Designing a nanobody against a SAM domain-containing protein

A tryptophan sits on one of the helices of our target, a SAM domain-containing protein from Reticulomyxa filosa, surrounded by tyrosines and charged side chains. The binder is a nanobody directed at this patch. Every structure and outcome here is a computational prediction, and none comes from an assay.

Target sequence: MAEDPGKQEIRSFLKILRPMYVGRILDWLYDYYECDDMESVVVISREQWSRIFKEVGLLEGQQVKLLNALNELRIKKDLKPLNIGDFREEGAEKPELNDTNKIK

Starting nanobody: QVQLQESGGGLVQPGGSLRLSCAASGTIISRNFMGWYRQAPGKERELVASITSRGSIRYAESVEGRFTISRDNVKNTLYLQMNSLKPEDTAMYYCRDFQDDSWGQGTQVTVSS

The two are predicted to dock like this:
């Protein structure tokens, strides 16, 4: 069976990222958040994107690339762009320890 | 409230097999994004296998071809079949429910000759 067209649309959008991230993020968008097309992807919340970035371990440069592309679509739909600075969560309590067991 | 209970760990020789189980209560895992994590001494906890609500399955490179994640909807139980086990697979294994952000207590797998 051919892949669902909405899922293909989302996958194509995500291909701006390094290949290692595409499937993981697609699982979150299509399966977890039940985004059936790019229209639904465009409107998920900042908090939902933040969760995806954290769980996937998406590197900061890749986050910026994704958010810039997403914001182009949001502007076309008269939505406020997501503030990229909001995703630079300050884990500002300086990680004073090297506890490599920080996966929650 | 959600509870996850792992079982099936133990001591096994290299090349052997184990099947881990994660019995869930307080949630229906067949509709949830679920995963198996492991943590070896001195290392970070890592995701080794995941299965989404719609059945998409992914594995860490280090276990692909050897481990199989599955679930039994009648028993509300998640499984990890581990074949061709290596000493490097020695770790505490945890079941995680991403939907409910819940963790099990873990089950120890030790692969030693």
């Amino acid at each position: 069976m051919a892949e669902d067209p909405g899922k293909q649309e989302i996958r194509s959008f995500l291909k701006i990222l390094r290949p290692m991230y595409v499937g993981r993020i697609l699982d979150w968008l299509y399966d977890y958040y039940e985004c059936d097309d790019m229209e639904s992807v465009v409107v998920i919340s900042r908090e939902q994107w933040s969760r995806i970035f954290k769980e996937v371990g998406l590197l900061e440069g890749q986050q910026v690339k994704l958010l810039n592309a997403l914001n182009e679509l949001r502007i076309k739909k008269d939505l406020k762009p997501l503030n990229i600075g909001d995703f630079r969560e300050e884990g500002a309590e300086k990680p004073e320890l090297n506890d490599t067991n920080k996966i929650k | 409230q959600v509870q996850l209970q792992e079982s099936g760990g133990g001591l096994v020789q290299p090349g052997g097999s184990l099947r881990l189980s994660c019995a869930a209560s307080g949630t229906i895992i067949s509709r949830n994004f679920m995963g198996w994590y492991r943590q070896a001494p001195g290392k970070e906890r890592e995701l080794v296998a995941s299965i989404t609500s719609r059945g998409s399955i992914r594995y860490a490179e280090s276990v692909e071809g050897r481990f199989t994640i599955s679930r039994d909807n009648v028993k509300n139980t998640l499984y990890l079949q581990m074949n061709s086990l290596k000493p490097e697979d020695t770790a505490m294994y945890y079941c995680r429910d991403f939907q409910d952000d819940s963790w099990g207590q873990g089950t120890q797998v030790t692969v030693s000759s």

Residues are numbered sequentially along each chain, without an antibody numbering convention. At the start, the binder's CDR1 loop lays Phe33 against target Trp28 and Tyr32. CDR2 runs past target Asp27 and Asp31, while CDR3 reaches Trp28, Arg51 and Glu55. Replacements are always in the binder, and each variant is compared with the template, the best design so far.

1. Q: What does N32P/R54K do to the starting design? A: It is predicted to bind better and becomes the template. In CDR2, Lys54 lies against target Tyr30 and Asp31 as the arginine did, but trades a salt bridge with Asp36 for a hydrogen bond to the Tyr30 backbone. The binder shifts, bringing its Leu47 onto target Arg24. Position 32 has no lasting contact before or after, though proline may stiffen CDR1. Either replacement could be responsible.

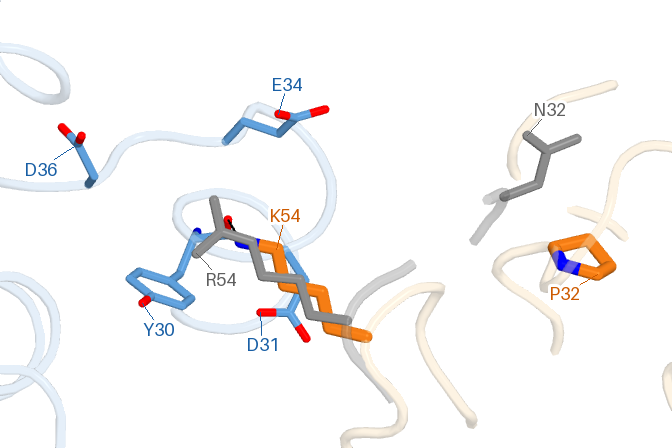
R54K and N32P with target Tyr30, Asp31, Glu34 and Asp36, showing old side chains in gray, new ones in orange and target residues in blue. The close-ups each come from a single predicted structure, whose polar contacts are dashed; the description keeps to bonds found in a majority of the models.

2. Q: How does K54L/F98I fare? A: Computed binding goes down sharply, and no reliable pose emerges. Leucine cannot supply the side-chain hydrogen bond of Lys54. In CDR3, isoleucine lacks the ring that Phe98 rests against target Trp28 and Glu55. Both losses are plausible causes.

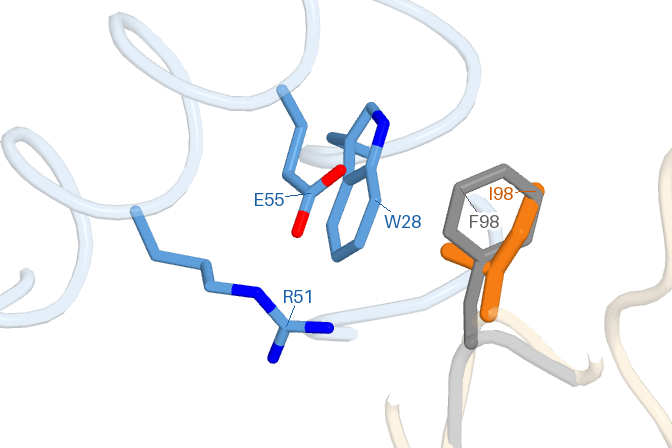
F98I laid onto the template's pose, with target Trp28, Arg51 and Glu55.

3. Q: What about S56G/R58H, both in CDR2? A: This variant is less likely to bind, by the model. Gly56 gives up the serine's hydrogen bond to target Asp27. Arg58, despite lying near the like-charged target Arg11, bridges to Asp27 and hydrogen-bonds to the Gly23 backbone, whereas His58 only leans on Arg24. Binder Gln99 also leaves target Tyr32. Losing two polar links to Asp27 with little in return may explain the decline.

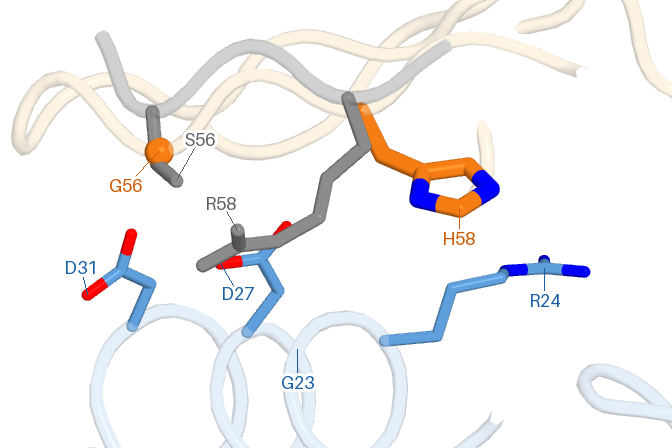
R58H and S56G with target Gly23, Arg24, Asp27 and Asp31.

4. Q: What happens with S56N/F98I? A: It is predicted to bind worse. Asn56 merely grazes target Lys7, Asp27 and Asp31, without the serine's hydrogen bond. Ile98 keeps the Trp28 contact and the backbone hydrogen bond to Arg51 but loses Glu55. The pose moves, and binder Arg58 now rests on Arg24 instead of Asp27. Since a pose survives, Ile98 alone probably does not explain variant 2.

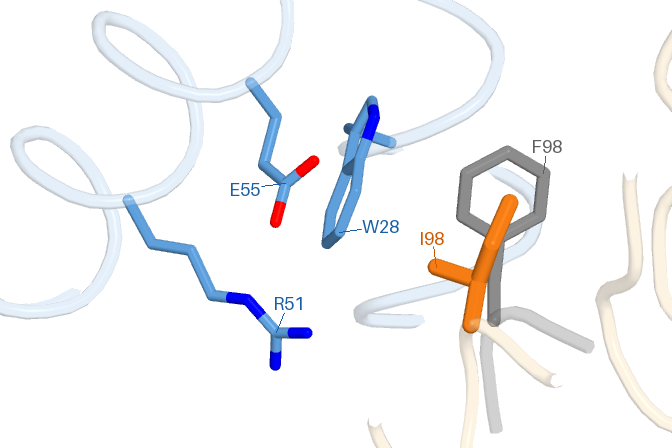
F98I with target Trp28, Arg51 and Glu55.

5. Q: How does the model respond to F33W/F98L? A: The pair is predicted to be severely damaging. Both of the binder's phenylalanines on target Trp28 change at once, one growing and the other losing its ring. That may spoil the fit around the tryptophan, but there is no dependable structure to check.

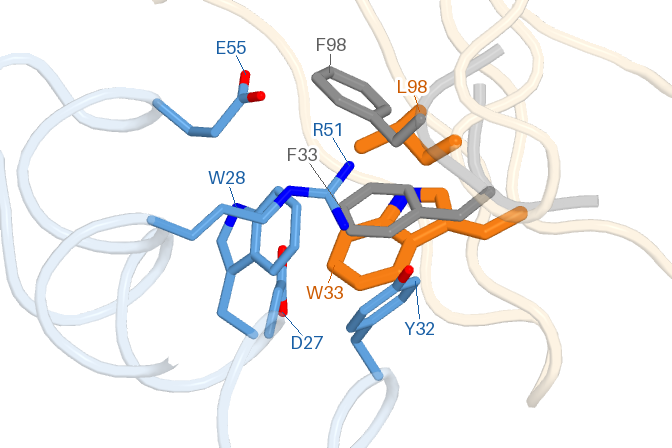
F98L and F33W with target Asp27, Trp28, Tyr32, Arg51 and Glu55.

6. Q: Where does S56K/R58Y lead? A: Computed binding falls steeply, and the model cannot place the binder with confidence. The serine and arginine that engage target Asp27 are both gone. Lysine could in principle pair with that aspartate, but it may also be repelled by the nearby target Lys7.

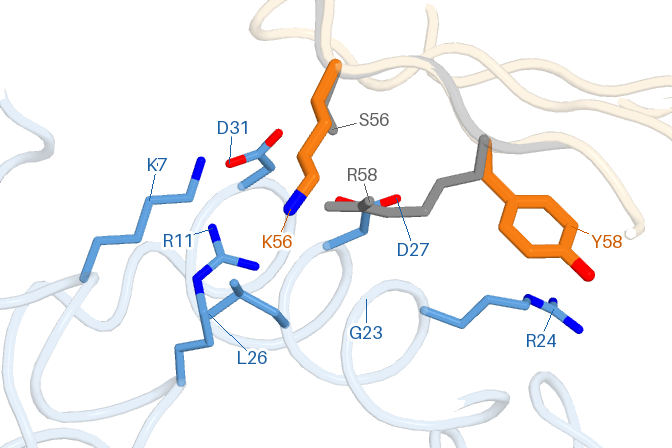
R58Y and S56K laid onto the template's pose, with target Lys7, Arg11, Gly23, Arg24, Asp27 and Asp31.

7. Q: What is the effect of F33Y/R96M? A: The variant is far less likely to bind, by the model, and has no settled pose. Tyr33 adds a hydroxyl to the ring facing target Trp28 and Tyr32. In CDR3, neutral Met96 removes the arginine's repulsion with target Arg51, but also its salt bridge with Glu55, which may matter more.

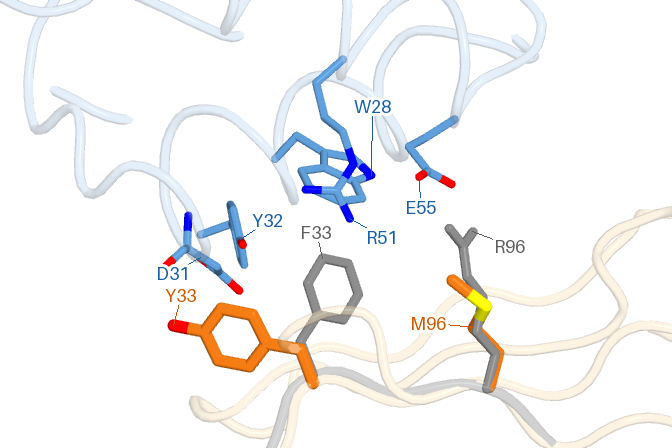
F33Y and R96M laid onto the template's pose, with target Trp28, Asp31, Tyr32, Arg51 and Glu55.

8. Q: And F33W/K54R? A: It is predicted to bind much worse, with no trustworthy pose. The starting design docks with Arg54, so suspicion falls on Trp33, which also appears in variant 5. Its double ring may be too bulky beside target Trp28 and Tyr32, although it is never tested alone.

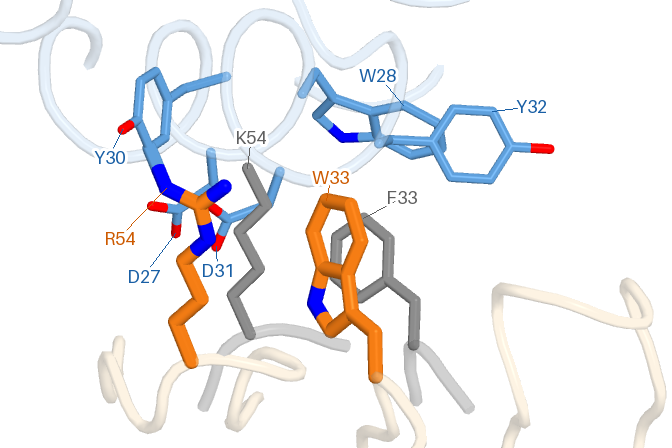
K54R and F33W with target Asp27, Trp28, Tyr30, Asp31 and Tyr32.

9. Q: What comes of combining F33Y/R58Y? A: The combination is predicted to be harmful. In a shifted pose, Tyr33 keeps the phenylalanine's contacts with target Trp28 and Tyr32. Tyr58 exchanges the arginine's links to Gly23 and Asp27 for contact with Arg24, perhaps a poor trade for this ring. The binder still docks, which suggests that Lys56 and Met96 contribute to the lost poses of variants 6 and 7.

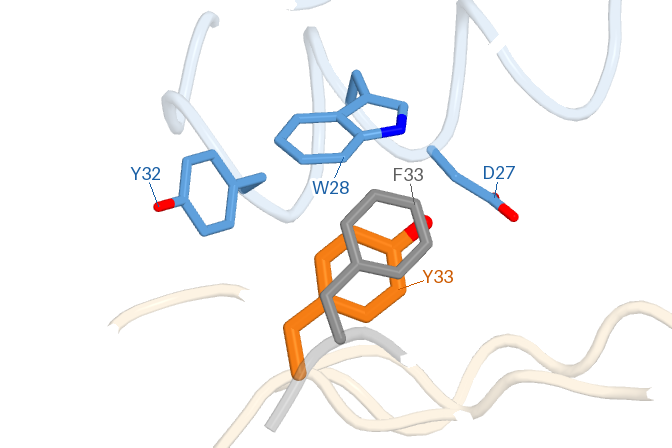
F33Y with target Asp27, Trp28 and Tyr32.

10. Q: How does S56R/D100N turn out? A: Computed binding drops a long way, leaving no credible pose. Binder Asp100 in CDR3 has no stable contact to lose, whereas Ser56 hydrogen-bonds to target Asp27. The long, charged Arg56 is the likelier cause, though an indirect effect of Asn100 remains possible.

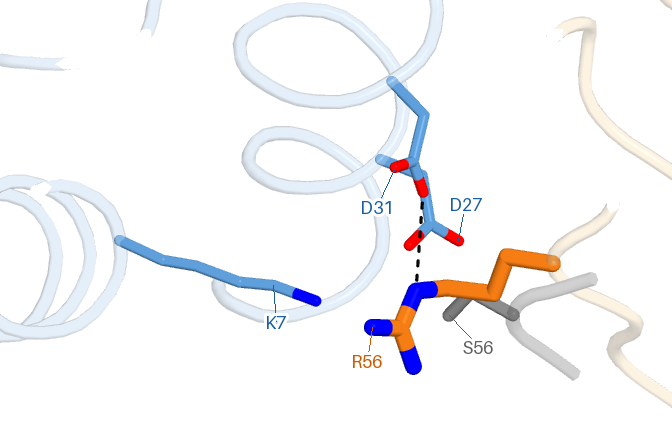
S56R with target Lys7, Asp27 and Asp31.

11. Q: What does F33M/R58W bring? A: It is predicted to bind far better and becomes the template. Flexible Met33 keeps target Trp28 and Tyr32 and also reaches Asp27. Trp58 gives up the arginine's links to Gly23 and Asp27, escapes the repulsion from Arg11 and lies against Arg24. Binder Pro32 now meets target Tyr32 as Gln99 leaves it, and Ser56 moves its hydrogen bond from Asp27 to Asp31. Histidine and tyrosine at 58 also touch Arg24, so the difference may lie in tryptophan's broader face, in Met33, or in both.

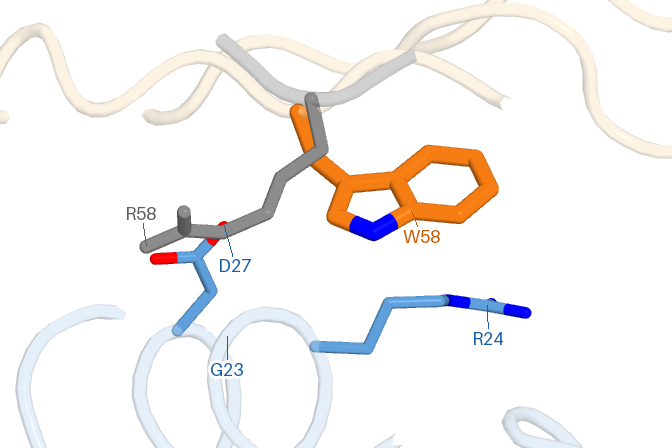
R58W with target Gly23, Arg24 and Asp27.

12. Q: What does S56R/S102Q do to this template? A: It is predicted to be very damaging. Ser56 hydrogen-bonds to target Lys7 and Asp31 here. Arg56 loses those bonds, and although it touches Asp31 and gains a salt bridge with Asp27, its positive charge sits near Lys7 and Arg11. Position 102 in CDR3 has no lasting target contact as either residue.

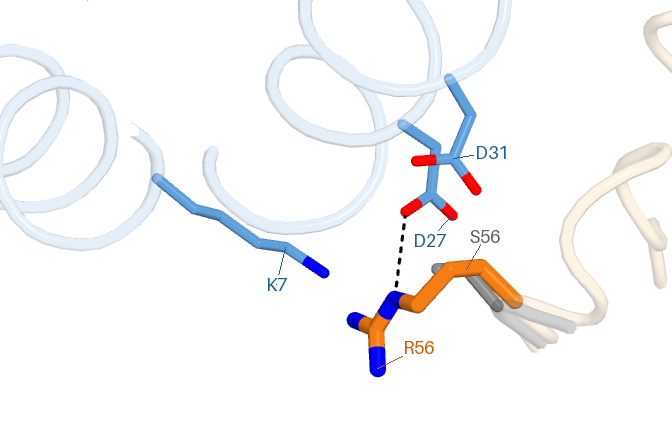
S56R with target Lys7, Asp27 and Asp31.

13. Q: What follows from R96T/F98R in CDR3? A: The variant is much less likely to bind, by the model, which finds no convincing pose. Thr96 cannot form the salt bridge with target Glu55. Arg98 might supply one, but it removes the phenyl ring from Trp28 and puts a positive charge near Arg51. The two effects cannot be separated.

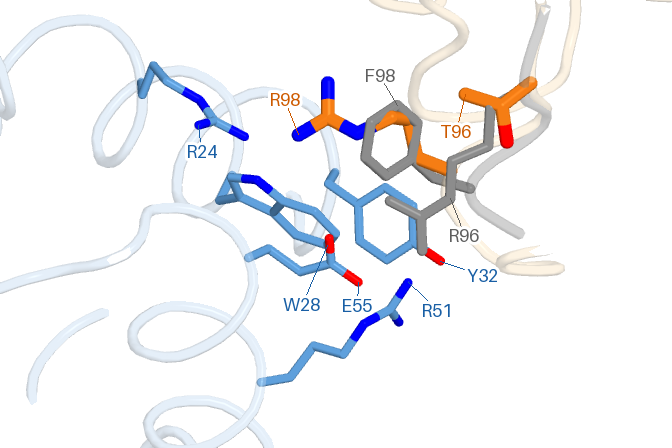
F98R and R96T laid onto the template's pose, with target Arg24, Trp28, Tyr32, Arg51 and Glu55.

14. Q: What does S56R do on its own? A: Computed binding goes down heavily, so this replacement is enough to account for variant 12. Arg56 again bridges to target Asp27 while approaching Lys7 and Arg11, and binder Thr52 loses its contact with Asp27. Repulsion and the lost serine hydrogen bonds appear to outweigh the salt bridge.

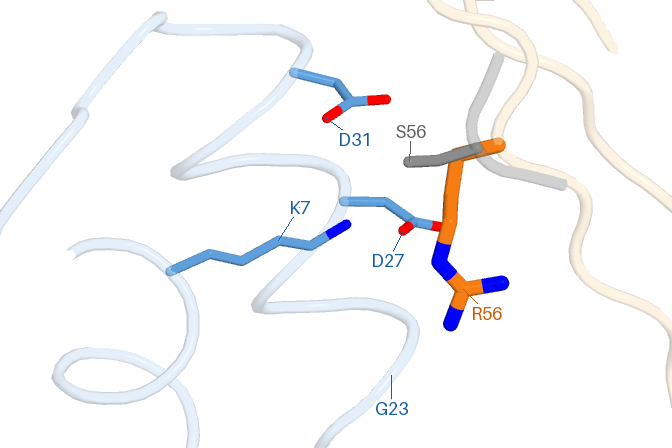
S56R with target Lys7, Gly23, Asp27 and Asp31.

15. Q: What about S102F? A: It is predicted to be harmless, with computed binding about unchanged, and the template keeps its serine. Neither side chain stays in contact with the target, so the added ring presumably has nothing to grip.

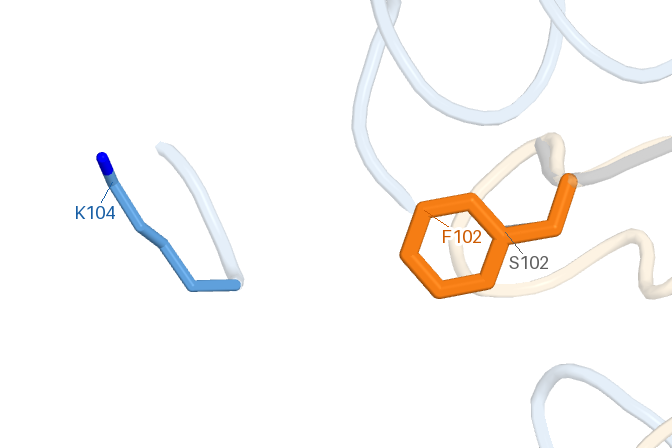
S102F with target Lys104.

16. Q: How does W58D fare? A: It is predicted to bind far worse. Aspartate might seem a natural partner for target Arg24, yet it only touches that residue, with no salt bridge, and binder Leu47 loses its own Arg24 contact. This single replacement suggests that a broad ring suits the arginine better than a small opposite charge does.

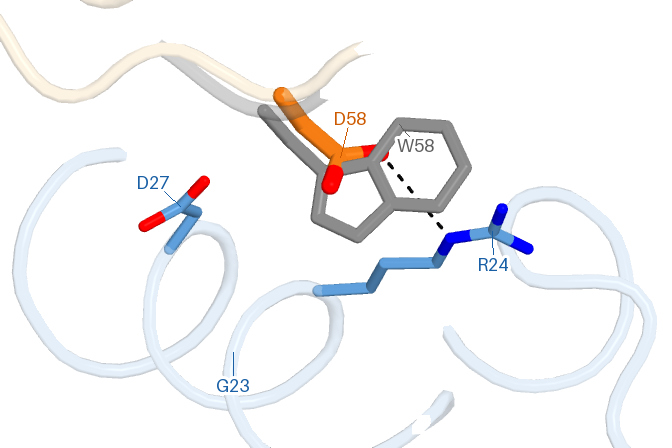
W58D with target Gly23, Arg24 and Asp27.

17. Q: What is the effect of S50Y in CDR2? A: It is predicted to be advantageous and becomes the template. Ser50 makes no lasting contact, but the longer Tyr50 rests on target Asp27 and hydrogen-bonds to it. Binder Ser56 regains its bond to Asp27, and the Phe98 backbone gains one to target Tyr32. These gains seem to outweigh the contacts that Met33 and Thr52 lose with Asp27, and Leu47 with Arg24.

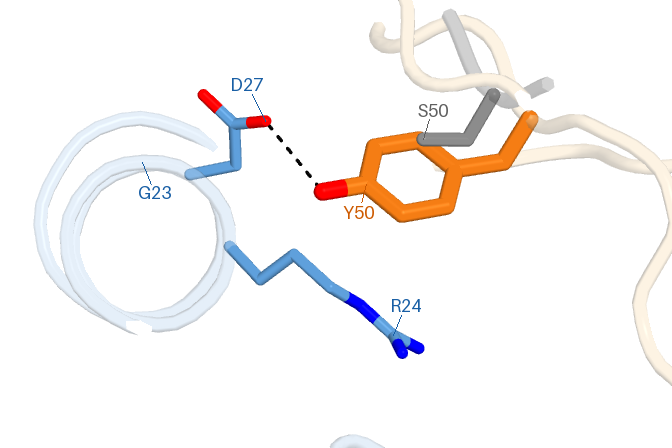
S50Y with target Gly23, Arg24 and Asp27.

18. Q: What happens with Y50N/K54R? A: Computed binding goes down markedly. Asn50 has no steady hold on target Asp27, the pose shifts, and the two hydrogen bonds just gained by Ser56 and Phe98 disappear. Binder Met33 and Thr52 return to Asp27, and Ser56 bonds to Lys7. Arg54 keeps the lysine's contacts and adds a salt bridge with target Asp36, so losing the tyrosine looks the likelier cause, though neither change is isolated.

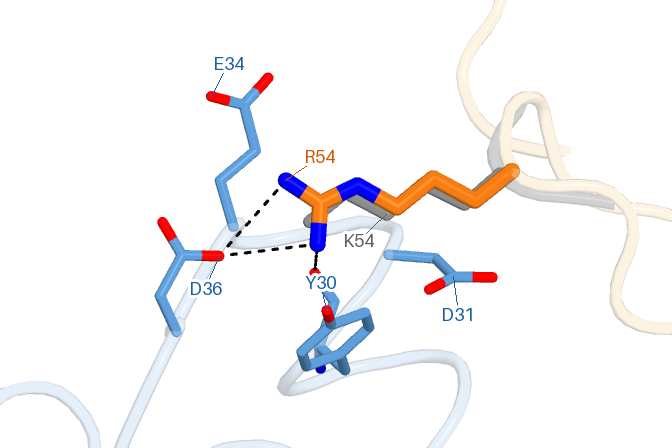
K54R with target Tyr30, Asp31, Glu34 and Asp36, with the template laid onto the variant's pose.

The best design overall is variant 17, carrying N32P/F33M/S50Y/R54K/R58W. It is predicted to bind far better than the starting nanobody, and its interface is modelled with confidence.

Final nanobody: QVQLQESGGGLVQPGGSLRLSCAASGTIISRPMMGWYRQAPGKERELVAYITSKGSIWYAESVEGRFTISRDNVKNTLYLQMNSLKPEDTAMYYCRDFQDDSWGQGTQVTVSS

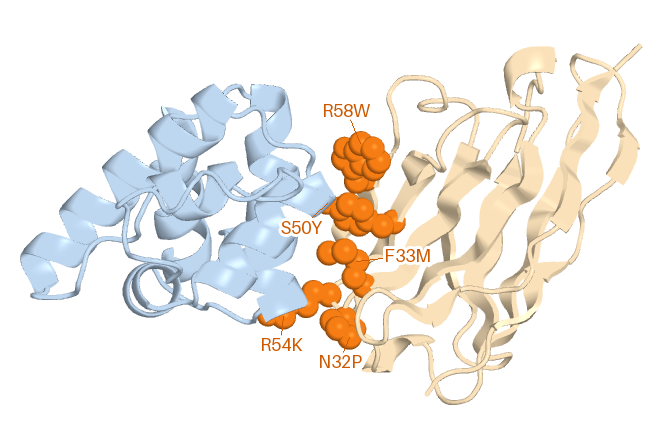
The whole final complex, with the target in pale blue, the binder in pale orange and the side chains that differ from the start as orange spheres.

What does this target want from a binder? Around its Trp28 and Tyr32, the predictions favor nonpolar cover: flexible Met33 and aromatic Phe98, with Pro32 alongside. For its Asp27 and Asp31 they favor neutral hydroxyl groups, from a long Tyr50 and small Thr52 and Ser56. Its Arg24 is best met by the broad ring of Trp58. At the edges, binder Lys54 hydrogen-bonds to the target's Tyr30 backbone, and binder Arg96 pairs with Glu55.

The clearest things to avoid, by the predictions, are arginine at binder position 56, close to target Lys7 and Arg11, and aspartate at 58. Tryptophan at 33 and the loss of Arg96 or Phe98 also look unfavorable, though that evidence comes only from paired replacements. Position 102 appears to offer little. On this surface of mixed charges, the predictions favor close packing and well-placed hydrogen bonds over simply adding an opposite charge.